# A nanobody against the murein hydrolase activator NlpD

The target is the murein hydrolase activator NlpD from Paraburkholderia.

Target sequence: MLAWPLRGPVLKRFVPGKTNGIVIGGQAGEPVRAAAAGRVVYAGTGIPAYGPLVIIKHNDSLITAYGQNGKLLVQEGEAVTQGQPVGEVGQDSNGIASIQFEVRQDGRPADPLAWLPR

Starting nanobody, numbered sequentially along the chain: QVQLVESGGGSVQAGGSLRLSCAASGSISNINLMGWFRQAPGKEREGVAALNTKSGSTYYANSVKGRFTVSLDNAKNTVYLQMNSLKPEDTALYYCAATEINSKLPLNKDIYLYWGQGTQVTVSA

Computed backbone of the complex, before any changes:
Amino acid sequence: MLAWPLRGPVLKRFVPGKTNGIVIGGQAGEPVRAAAAGRVVYAGTGIPAYGPLVIIKHNDSLITAYGQNGKLLVQEGEAVTQGQPVGEVGQDSNGIASIQFEVRQDGRPADPLAWLPR
Amino acid sequence: QVQLVESGGGSVQAGGSLRLSCAASGSISNINLMGWFRQAPGKEREGVAALNTKSGSTYYANSVKGRFTVSLDNAKNTVYLQMNSLKPEDTALYYCAATEINSKLPLNKDIYLYWGQGTQVTVSA
């Protein structure tokens, strides 16, 4: 069971073959939280399309990714609990405060709204 | 977006050889690692071999060292897996994968962002 990493409006939806997840609106500096317990497998800025990015492994088949953070609060190798802050909401190139959130099953993007509670 | 298309799978008797190919297309200039993973029925997908596209360094699971060779043809943007001395336990669905992430653990499936559809390899006793 995944929890919302950020409470806010869904600004962009998952579209198979076109987008890899959803964009959730928020306020700059607002905590971005781990959707489930797991281990951080990547925390860095080395992928320009994602901006500052956290990737968390939850089990053998499931990871989540948290892109476009303004600040990262965790490091590669760190264990996290559900709801633990892993980053802070940043701004996109248009100044919109938001995060990019992906759920990947067996490496493939899936619709995060199918995994998140109503 | 990066697209990966595997080919070369098939059936072979133990001791035989196969060569898998993975053609990459799309936004591939930032790819730092390409690799091969496999999944047998009822098992977790596991890393088999990987290659750093910038340095040319190669990495192998212990179970395939000396039998499998990964290589890259930059002109064709194609990664190969030469599989020799095949055993029944090599039977699996083989996936090509790629990532922009530069990692000290290149056989860790969780850092790979792009995946092919897979090609079946079946090795009969």
């Amino acid at each position: 069971m995944l929890a919302w990493p950020l409470r806010g409006p869904v600004l962009k939806r998952f579209v198979p073959g076109k987008t890899n997840g959803i964009v959730i609106g928020g306020q700059a500096g607002e905590p971005v939280r781990a959707a489930a317990a797991g281990r951080v497998v990547y925390a860095g800025t080395g992928i320009p399309a994602y901006g500052p990015l956290v990737i968390i492994k939850h089990n053998d088949s499931l990871i989540t990714a948290y892109g476009q953070n303004g600040k990262l609060l965790v490091q590669e190798g760190e264990a996290v609990t559900q709801g633990q802050p892993v980053g802070e909401v940043g701004q996109d190139s248009n100044g919109i405060a938001s995060i990019q959130f992906e759920v990947r099953q067996d490496g493939r993007p899936a619709d995060p709204l199918a995994w998140l509670p109503r | 977006q990066v697209q990966l298309v595997e080919s070369g799978g098939g059936s072979v008797q133990a001791g035989g050889s196969l060569r898998l190919s993975c053609a990459a297309s799309g936004s591939i200039s930032n790819i730092n690692l390409m690799g091969w993973f496999r999944q047998a029925p009822g098992k977790e997908r596991e890393g088999v071999a990987a290659l750093n596209t910038k340095s040319g360094s190669t990495y192998y699971a212990n179970s395939v060292k000396g039998r499998f060779t990964v290589s890259l043809d930059n002109a064709k943007n194609t990664v190969y897996l030469q599989m020799n001395s095949l055993k029944p336990e090599d039977t699996a669905l083989y996936y090509c994968a790629a990532t922009e992430i530069n990692s000290k653990l290149p056989l860790n499936k969780d850092i790979y962002l792009y995946w092919g559809q897979g090609t079946q390899v079946t090795v009969s006793a």

All structures and outcomes here come from a structural model: they are plausible predictions that no experiment has checked.

## The CDR3 and CDR2 loops

The first mutant combines Lys109Arg and Asp110Gln in CDR3, and is predicted to bind far worse than the starting design, which remains our template, the best design so far. In the template, Asp110 forms a salt bridge with the target's Lys57 and rests against its Val41, Lys57 and Ile63. Lys109 hydrogen-bonds to the backbone of the target's Asp60, despite lying near the like charge of Lys57. The mutant has no reliable pose to inspect. Losing the acid is a plausible cause, but the two mutations cannot be separated.

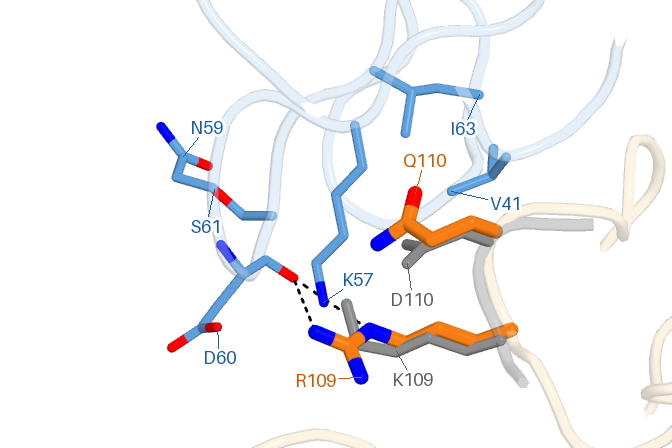
Lys109Arg and Asp110Gln near the target's Val41, Lys57, Asp60 and Ile63, with old side chains in gray, new ones in orange and target residues in blue. Here and below, any dashes link polar atoms that lie close in one sampled model; the text follows the consensus of the predictions, so the two can differ.

Ser55Gly, in CDR2, leaves predicted affinity essentially unchanged. Neither serine nor glycine makes a lasting contact with the target, so the hydroxyl seems to contribute little. The template keeps its serine.

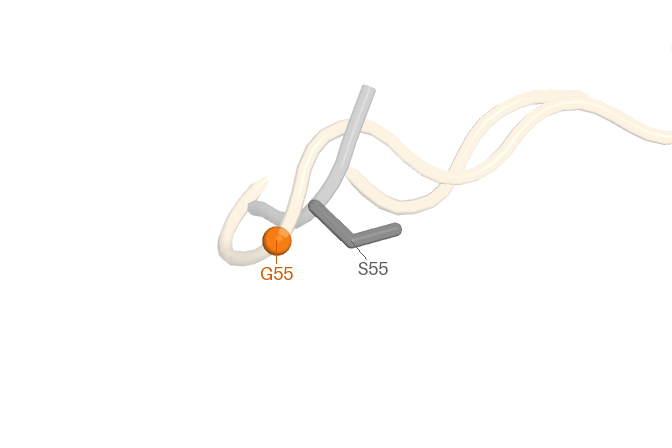
Ser55Gly, with no target residue near enough to be drawn.

With Ile101Phe and Asp110Tyr together, the nanobody is much less likely to bind, by the model. Ile101 normally lies against the target's Tyr42 and Ile47. Aromatic rings need more room than either original side chain, and tyrosine cannot replace the charge that paired with the target's Lys57. Either could explain why no convincing complex emerges, and both mutations are dropped.

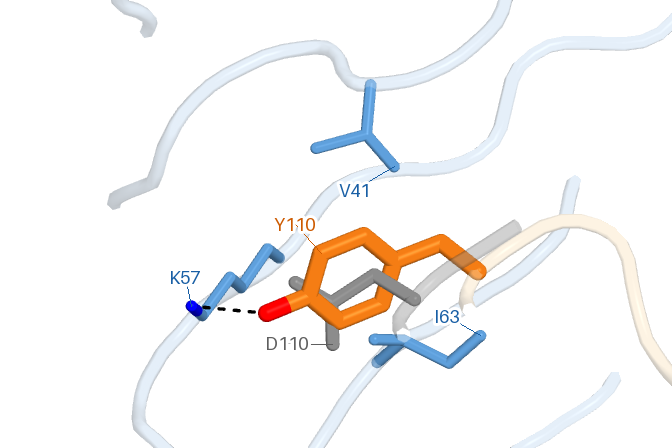
Asp110Tyr beside the target's Val41, Lys57 and Ile63.

## Around the target's Ile47, Arg104 and Lys57

Glu100Phe lowers predicted affinity. The glutamate touches the target's Ile47, and the phenylalanine keeps that contact while also reaching Tyr50 and Leu53. That looks like a good hydrophobic match, but the nanobody's neighboring Ile101 loses its own contact with Ile47. The ring may gain its packing at the expense of a more useful interaction, so Glu100 stays.

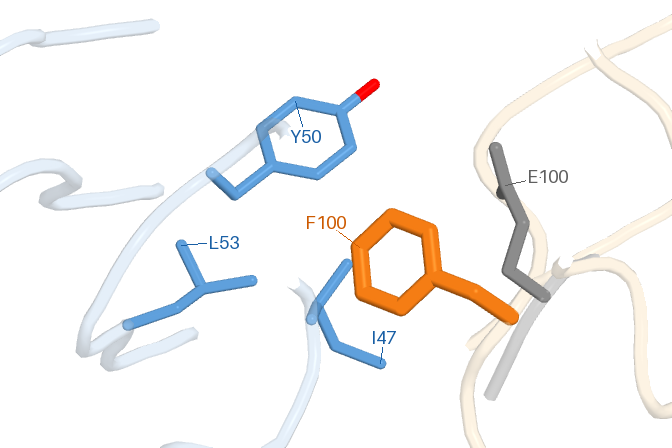
Glu100Phe with the target's Ile47, Tyr50 and Leu53.

The next mutant carries Asp110Thr and Leu113His, and its predicted affinity falls steeply. In the template, Leu113 lies against the target's Arg104 and hydrogen-bonds to it through the main chain. Histidine could in principle keep that bond, but it offers a more polar surface, while threonine at 110 cannot form the salt bridge. The model finds no dependable placement, and the loss cannot be assigned to either mutation.

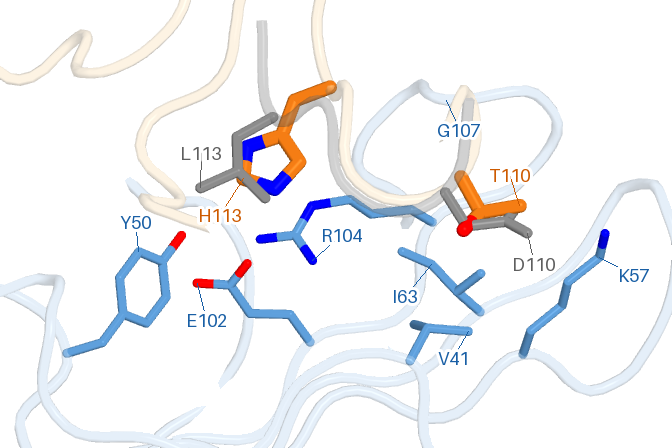
Asp110Thr and Leu113His among the target's Val41, Tyr50, Lys57, Ile63 and Arg104.

Pairing Lys109Ala with Asp110Glu also gives a mutant predicted to bind much worse, again without a settled pose. Alanine is too short to reach toward the backbone of the target's Asp60, and glutamate carries its charge one methylene farther out than aspartate. Keeping an acid at 110 is evidently not enough in this combination.

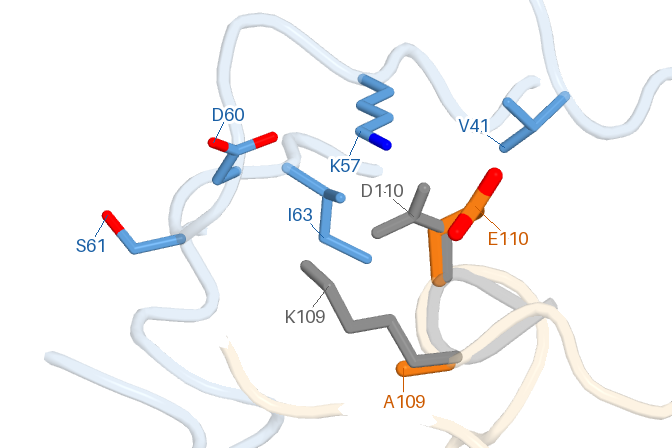
Lys109Ala and Asp110Glu near the target's Val41, Lys57, Asp60 and Ile63.

Lys109Leu on its own is less likely to bind, by the model. It removes a positive charge from beside the target's Lys57, which might seem helpful, but it also loses the hydrogen bond to the backbone of Asp60, and the leucine finds no stable partner. That bond appears to be worth more than the repulsion costs. The starting design is still the template.

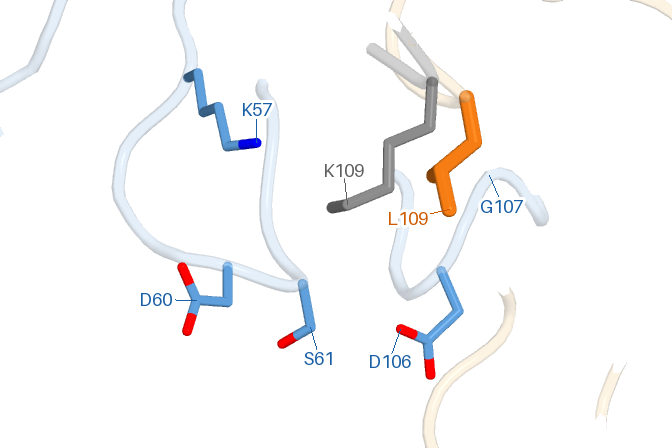
Lys109Leu near the target's Lys57, Asp60 and Ser61.

## The target's Val41–Tyr42 strand and adjoining loop

Ser55Lys and Ser103His together raise predicted affinity, and this mutant becomes the template. Neither serine had a persistent contact, and Lys55 has none either. His103, however, hydrogen-bonds to the backbone of the target's Val41 and to Glu76, against which it also packs. An imidazole reaches farther than a serine hydroxyl and can both donate and accept hydrogen bonds. The contacts point to the histidine, although it is never tested without Lys55.

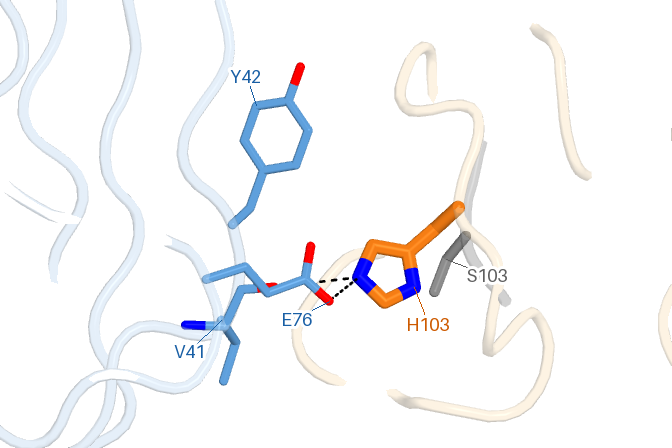
Ser103His with the target's Val41, Tyr42 and Glu76.

Adding Glu100Asp and Ile101Leu gives a design predicted to bind worse than this new template. Asp100 still touches the target's Ile47, and Leu101 adds Gly46 to the Tyr42 and Ile47 contacts that isoleucine made. The nanobody's Leu113 now reaches Ile47 as well. Against these gains, His103 loses its bond to the target's Val41 backbone, which may be the more important change. The pair is not kept.

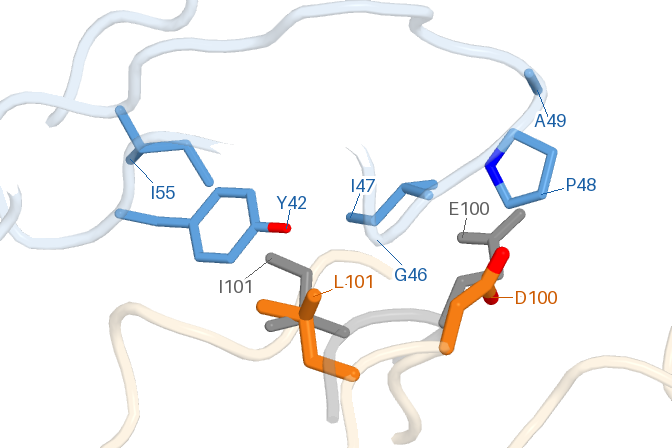
Glu100Asp and Ile101Leu near the target's Tyr42, Gly46 and Ile47.

Ile101Leu alone is predicted to bind better, and is carried into the template. Leucine again lies across the target's Tyr42, Gly46 and Ile47, this time with no loss of the His103 bond. Moving the branch one carbon outward probably lets the side chain settle against the glycine, whose lack of a side chain leaves the backbone accessible. The comparison also implicates Glu100Asp in the previous mutant's decline.

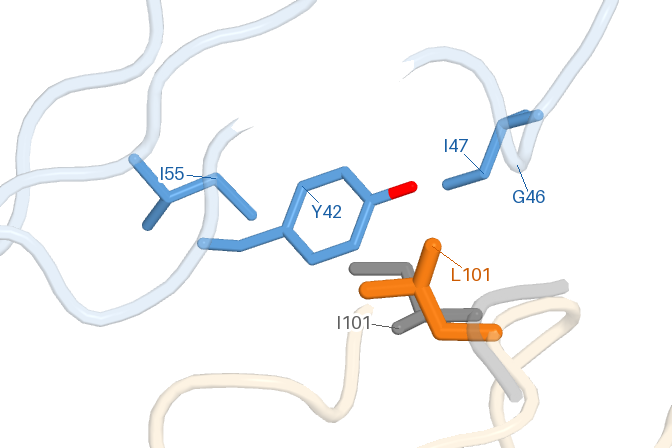
Ile101Leu against the target's Tyr42, Gly46 and Ile47.

## CDR3 from position 101 to 113

With Lys109Gly, predicted affinity falls. Like leucine before it, glycine gives up the hydrogen bond to the target's Asp60 backbone and makes no regular contact of its own. The nanobody's framework Arg45 gains some packing against the target's Asp106, apparently too little to compensate. Two very different replacements now argue for keeping the lysine.

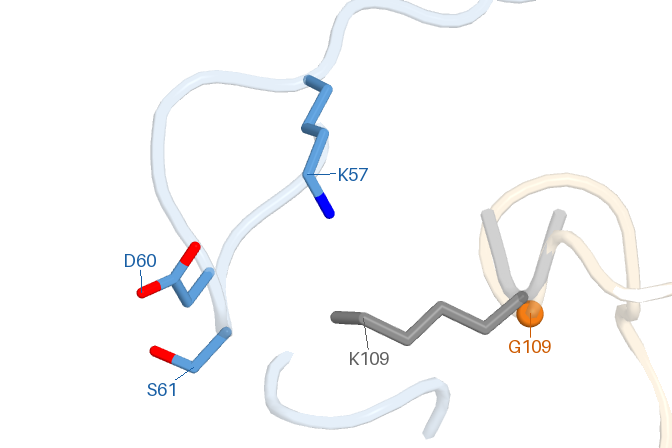
Lys109Gly near the target's Lys57, Asp60 and Ser61.

The mutant with Leu101Ile and Leu113Val is far less likely to bind, by the model. Returning to isoleucine gives up the contact with the target's Gly46. Leu113, which in the current template lies against both Tyr50 and Arg104 of the target, loses that packing when shortened to valine, leaving only the main-chain bond to Arg104. The nanobody's Arg45 also comes near the like-charged target Arg108. We already expect isoleucine to cost something, and valine probably adds to it, though that mutation is not isolated.

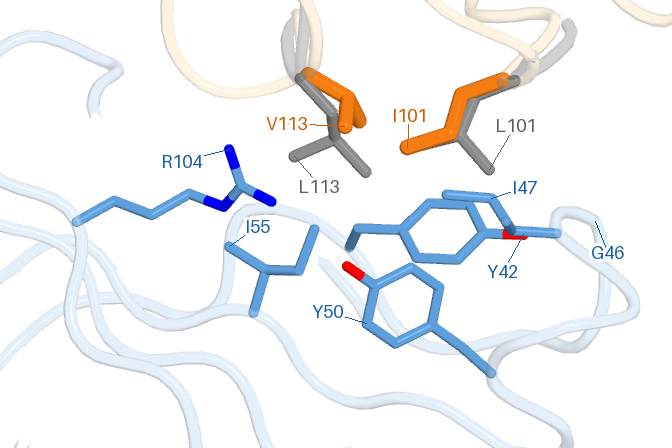
Leu101Ile and Leu113Val with the target's Tyr42, Gly46, Ile47, Tyr50 and Arg104.

Asp110Glu, now by itself, is predicted to bind worse. Glutamate retains both the salt bridge to the target's Lys57 and the packing on Val41, Lys57 and Ile63, and the nanobody's Lys109 is no longer close to the like charge of Lys57. These contacts do not explain the decline. Perhaps the longer side chain fits only with some strain. The template keeps Asp110.

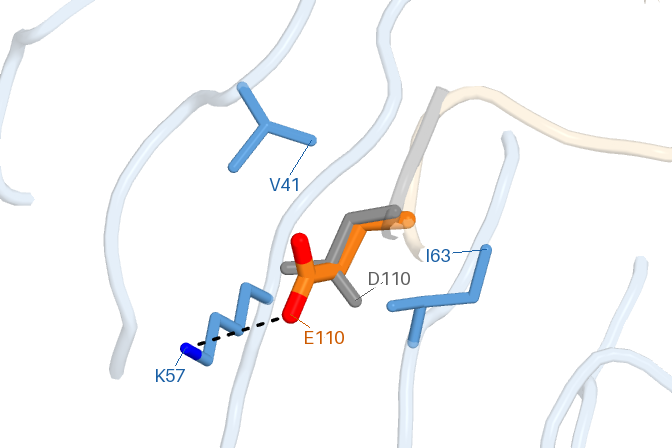
Asp110Glu beside the target's Val41, Lys57 and Ile63.

Predicted affinity drops sharply when Leu101Arg is combined with His103Lys, and the model cannot place the nanobody with confidence. Arginine brings a charge to the largely nonpolar patch at the target's Tyr42 and Ile47. Lysine could in principle pair with the target's Glu76, but may not reproduce the way histidine links it with the Val41 backbone. Either mutation, or both, could be responsible.

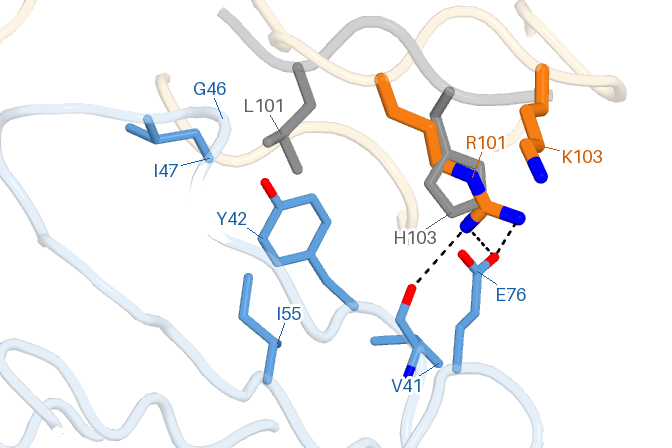
Leu101Arg and His103Lys near the target's Val41, Tyr42, Ile47 and Glu76.

Leu101Met is predicted to bind far worse. Methionine is hydrophobic and still meets the target's Tyr42 and Ile47, but like isoleucine it misses Gly46. That alone hardly accounts for so large a loss. A flexible, unbranched chain may also fill this spot less snugly, suggesting that shape matters as well as hydrophobicity.

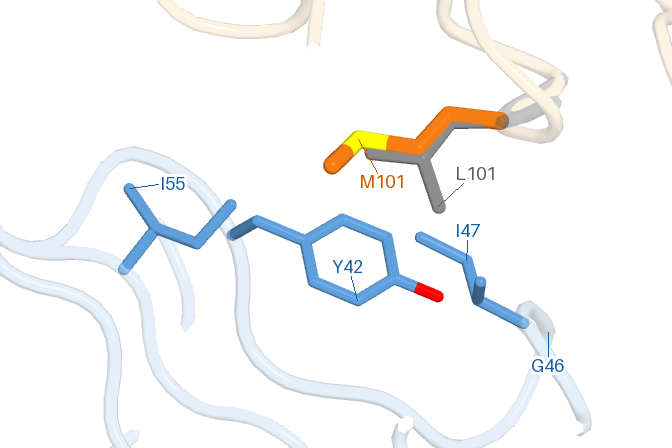
Leu101Met with the target's Tyr42, Gly46 and Ile47.

Combining Lys109Leu and Asp110Thr makes binding much less likely, by the model, and yields no trustworthy pose. The pair removes the groups that bonded to the target's Asp60 backbone and to Lys57. Lys109Leu alone did less harm on an earlier template, so losing the aspartate probably deepens the fall.

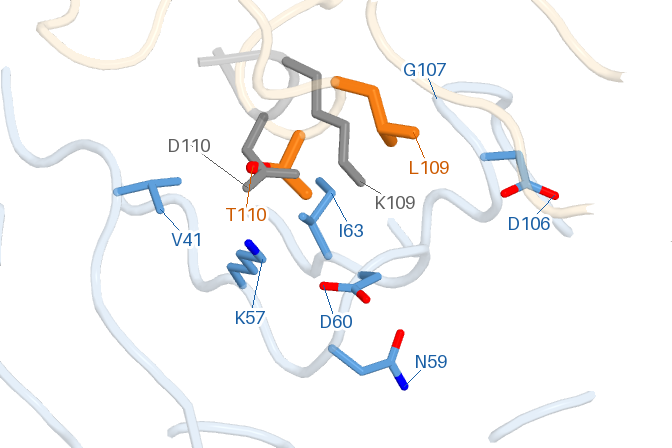
Lys109Leu and Asp110Thr near the target's Val41, Lys57, Asp60 and Ile63.

For Leu101Gln, predicted affinity is far lower, with no well-defined complex. Glutamine is close to leucine in size, but its amide needs hydrogen-bonding partners that the surface of the target's Tyr42, Gly46 and Ile47 probably does not supply. Leu101 stays in the template.

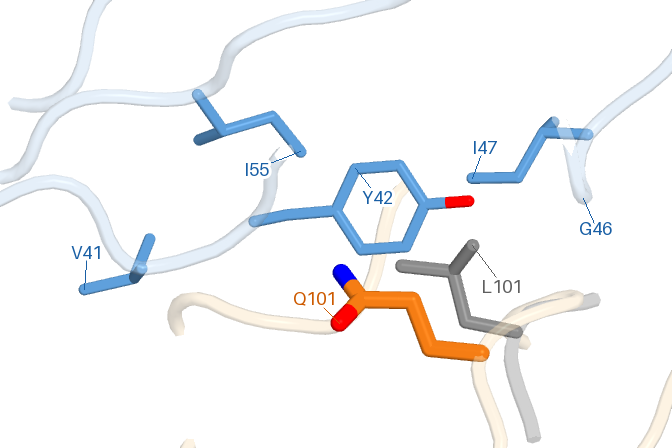
Leu101Gln near the target's Tyr42, Gly46 and Ile47.

Asp110Val produces a large fall in predicted affinity. Valine might seem suited to the target's Val41 and Ile63, yet it holds no contact with the target, and the nanobody shifts position. Along with the salt bridge go the nanobody's Glu44 packing on Asp60, its Leu101 contact with Gly46 and its His103 bond to Glu76. A new hydrogen bond from framework Trp115 to the target's Gly107 backbone does not make up for them. Asp110 thus appears to hold much of the interface in register.

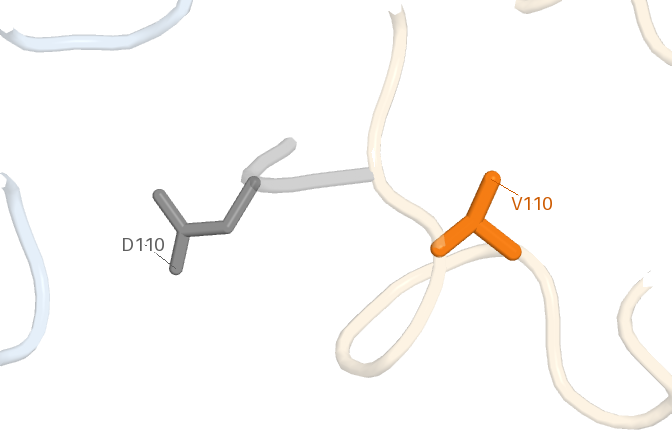
Asp110Val, with the old nanobody laid onto the new pose and no target residue near enough to be drawn.

## What the target wants

The best design carries Ser55Lys, Ile101Leu and Ser103His. It is predicted to bind better than the starting nanobody, and its modelled interface is moderately confident.

Final sequence: QVQLVESGGGSVQAGGSLRLSCAASGSISNINLMGWFRQAPGKEREGVAALNTKKGSTYYANSVKGRFTVSLDNAKNTVYLQMNSLKPEDTALYYCAATELNHKLPLNKDIYLYWGQGTQVTVSA

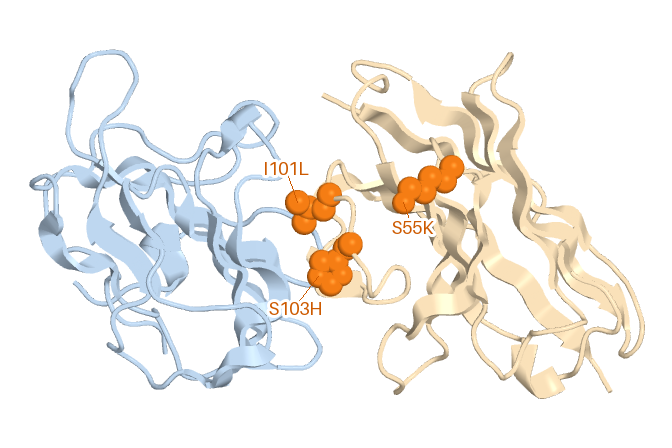
The whole final complex, with the target in pale blue, the nanobody in pale orange and the side chains that differ from the start as orange spheres.

The predictions favor an interface carried mainly by CDR3. Position 110 wants a short acid, aspartate, paired with the target's Lys57 beside Val41 and Ile63. Position 101 wants leucine, hydrophobic and shaped to cover the target's Tyr42, Gly46 and Ile47. Lysine is preferred at 109 for its bond to the target's Asp60 backbone, and glutamate at 100 beside Ile47. On evidence from paired mutations only, histidine suits 103, linking the target's Val41 and Glu76, and leucine suits 113, against Tyr50 and Arg104.

The framework adds contacts that no mutation tests directly: Glu44 forms a salt bridge with the target's Lys57, Arg45 bonds to the Asp106 backbone, and Trp115 rests on Gly107. Position 55 seems to matter little.

The predictions argue against neutralizing or lengthening Asp110, putting a polar or unbranched side chain at 101, and removing Lys109 merely because a like charge is nearby. They also caution against judging a mutation by its new contacts alone, since added packing, as with phenylalanine at 100, can cost a neighbor its own.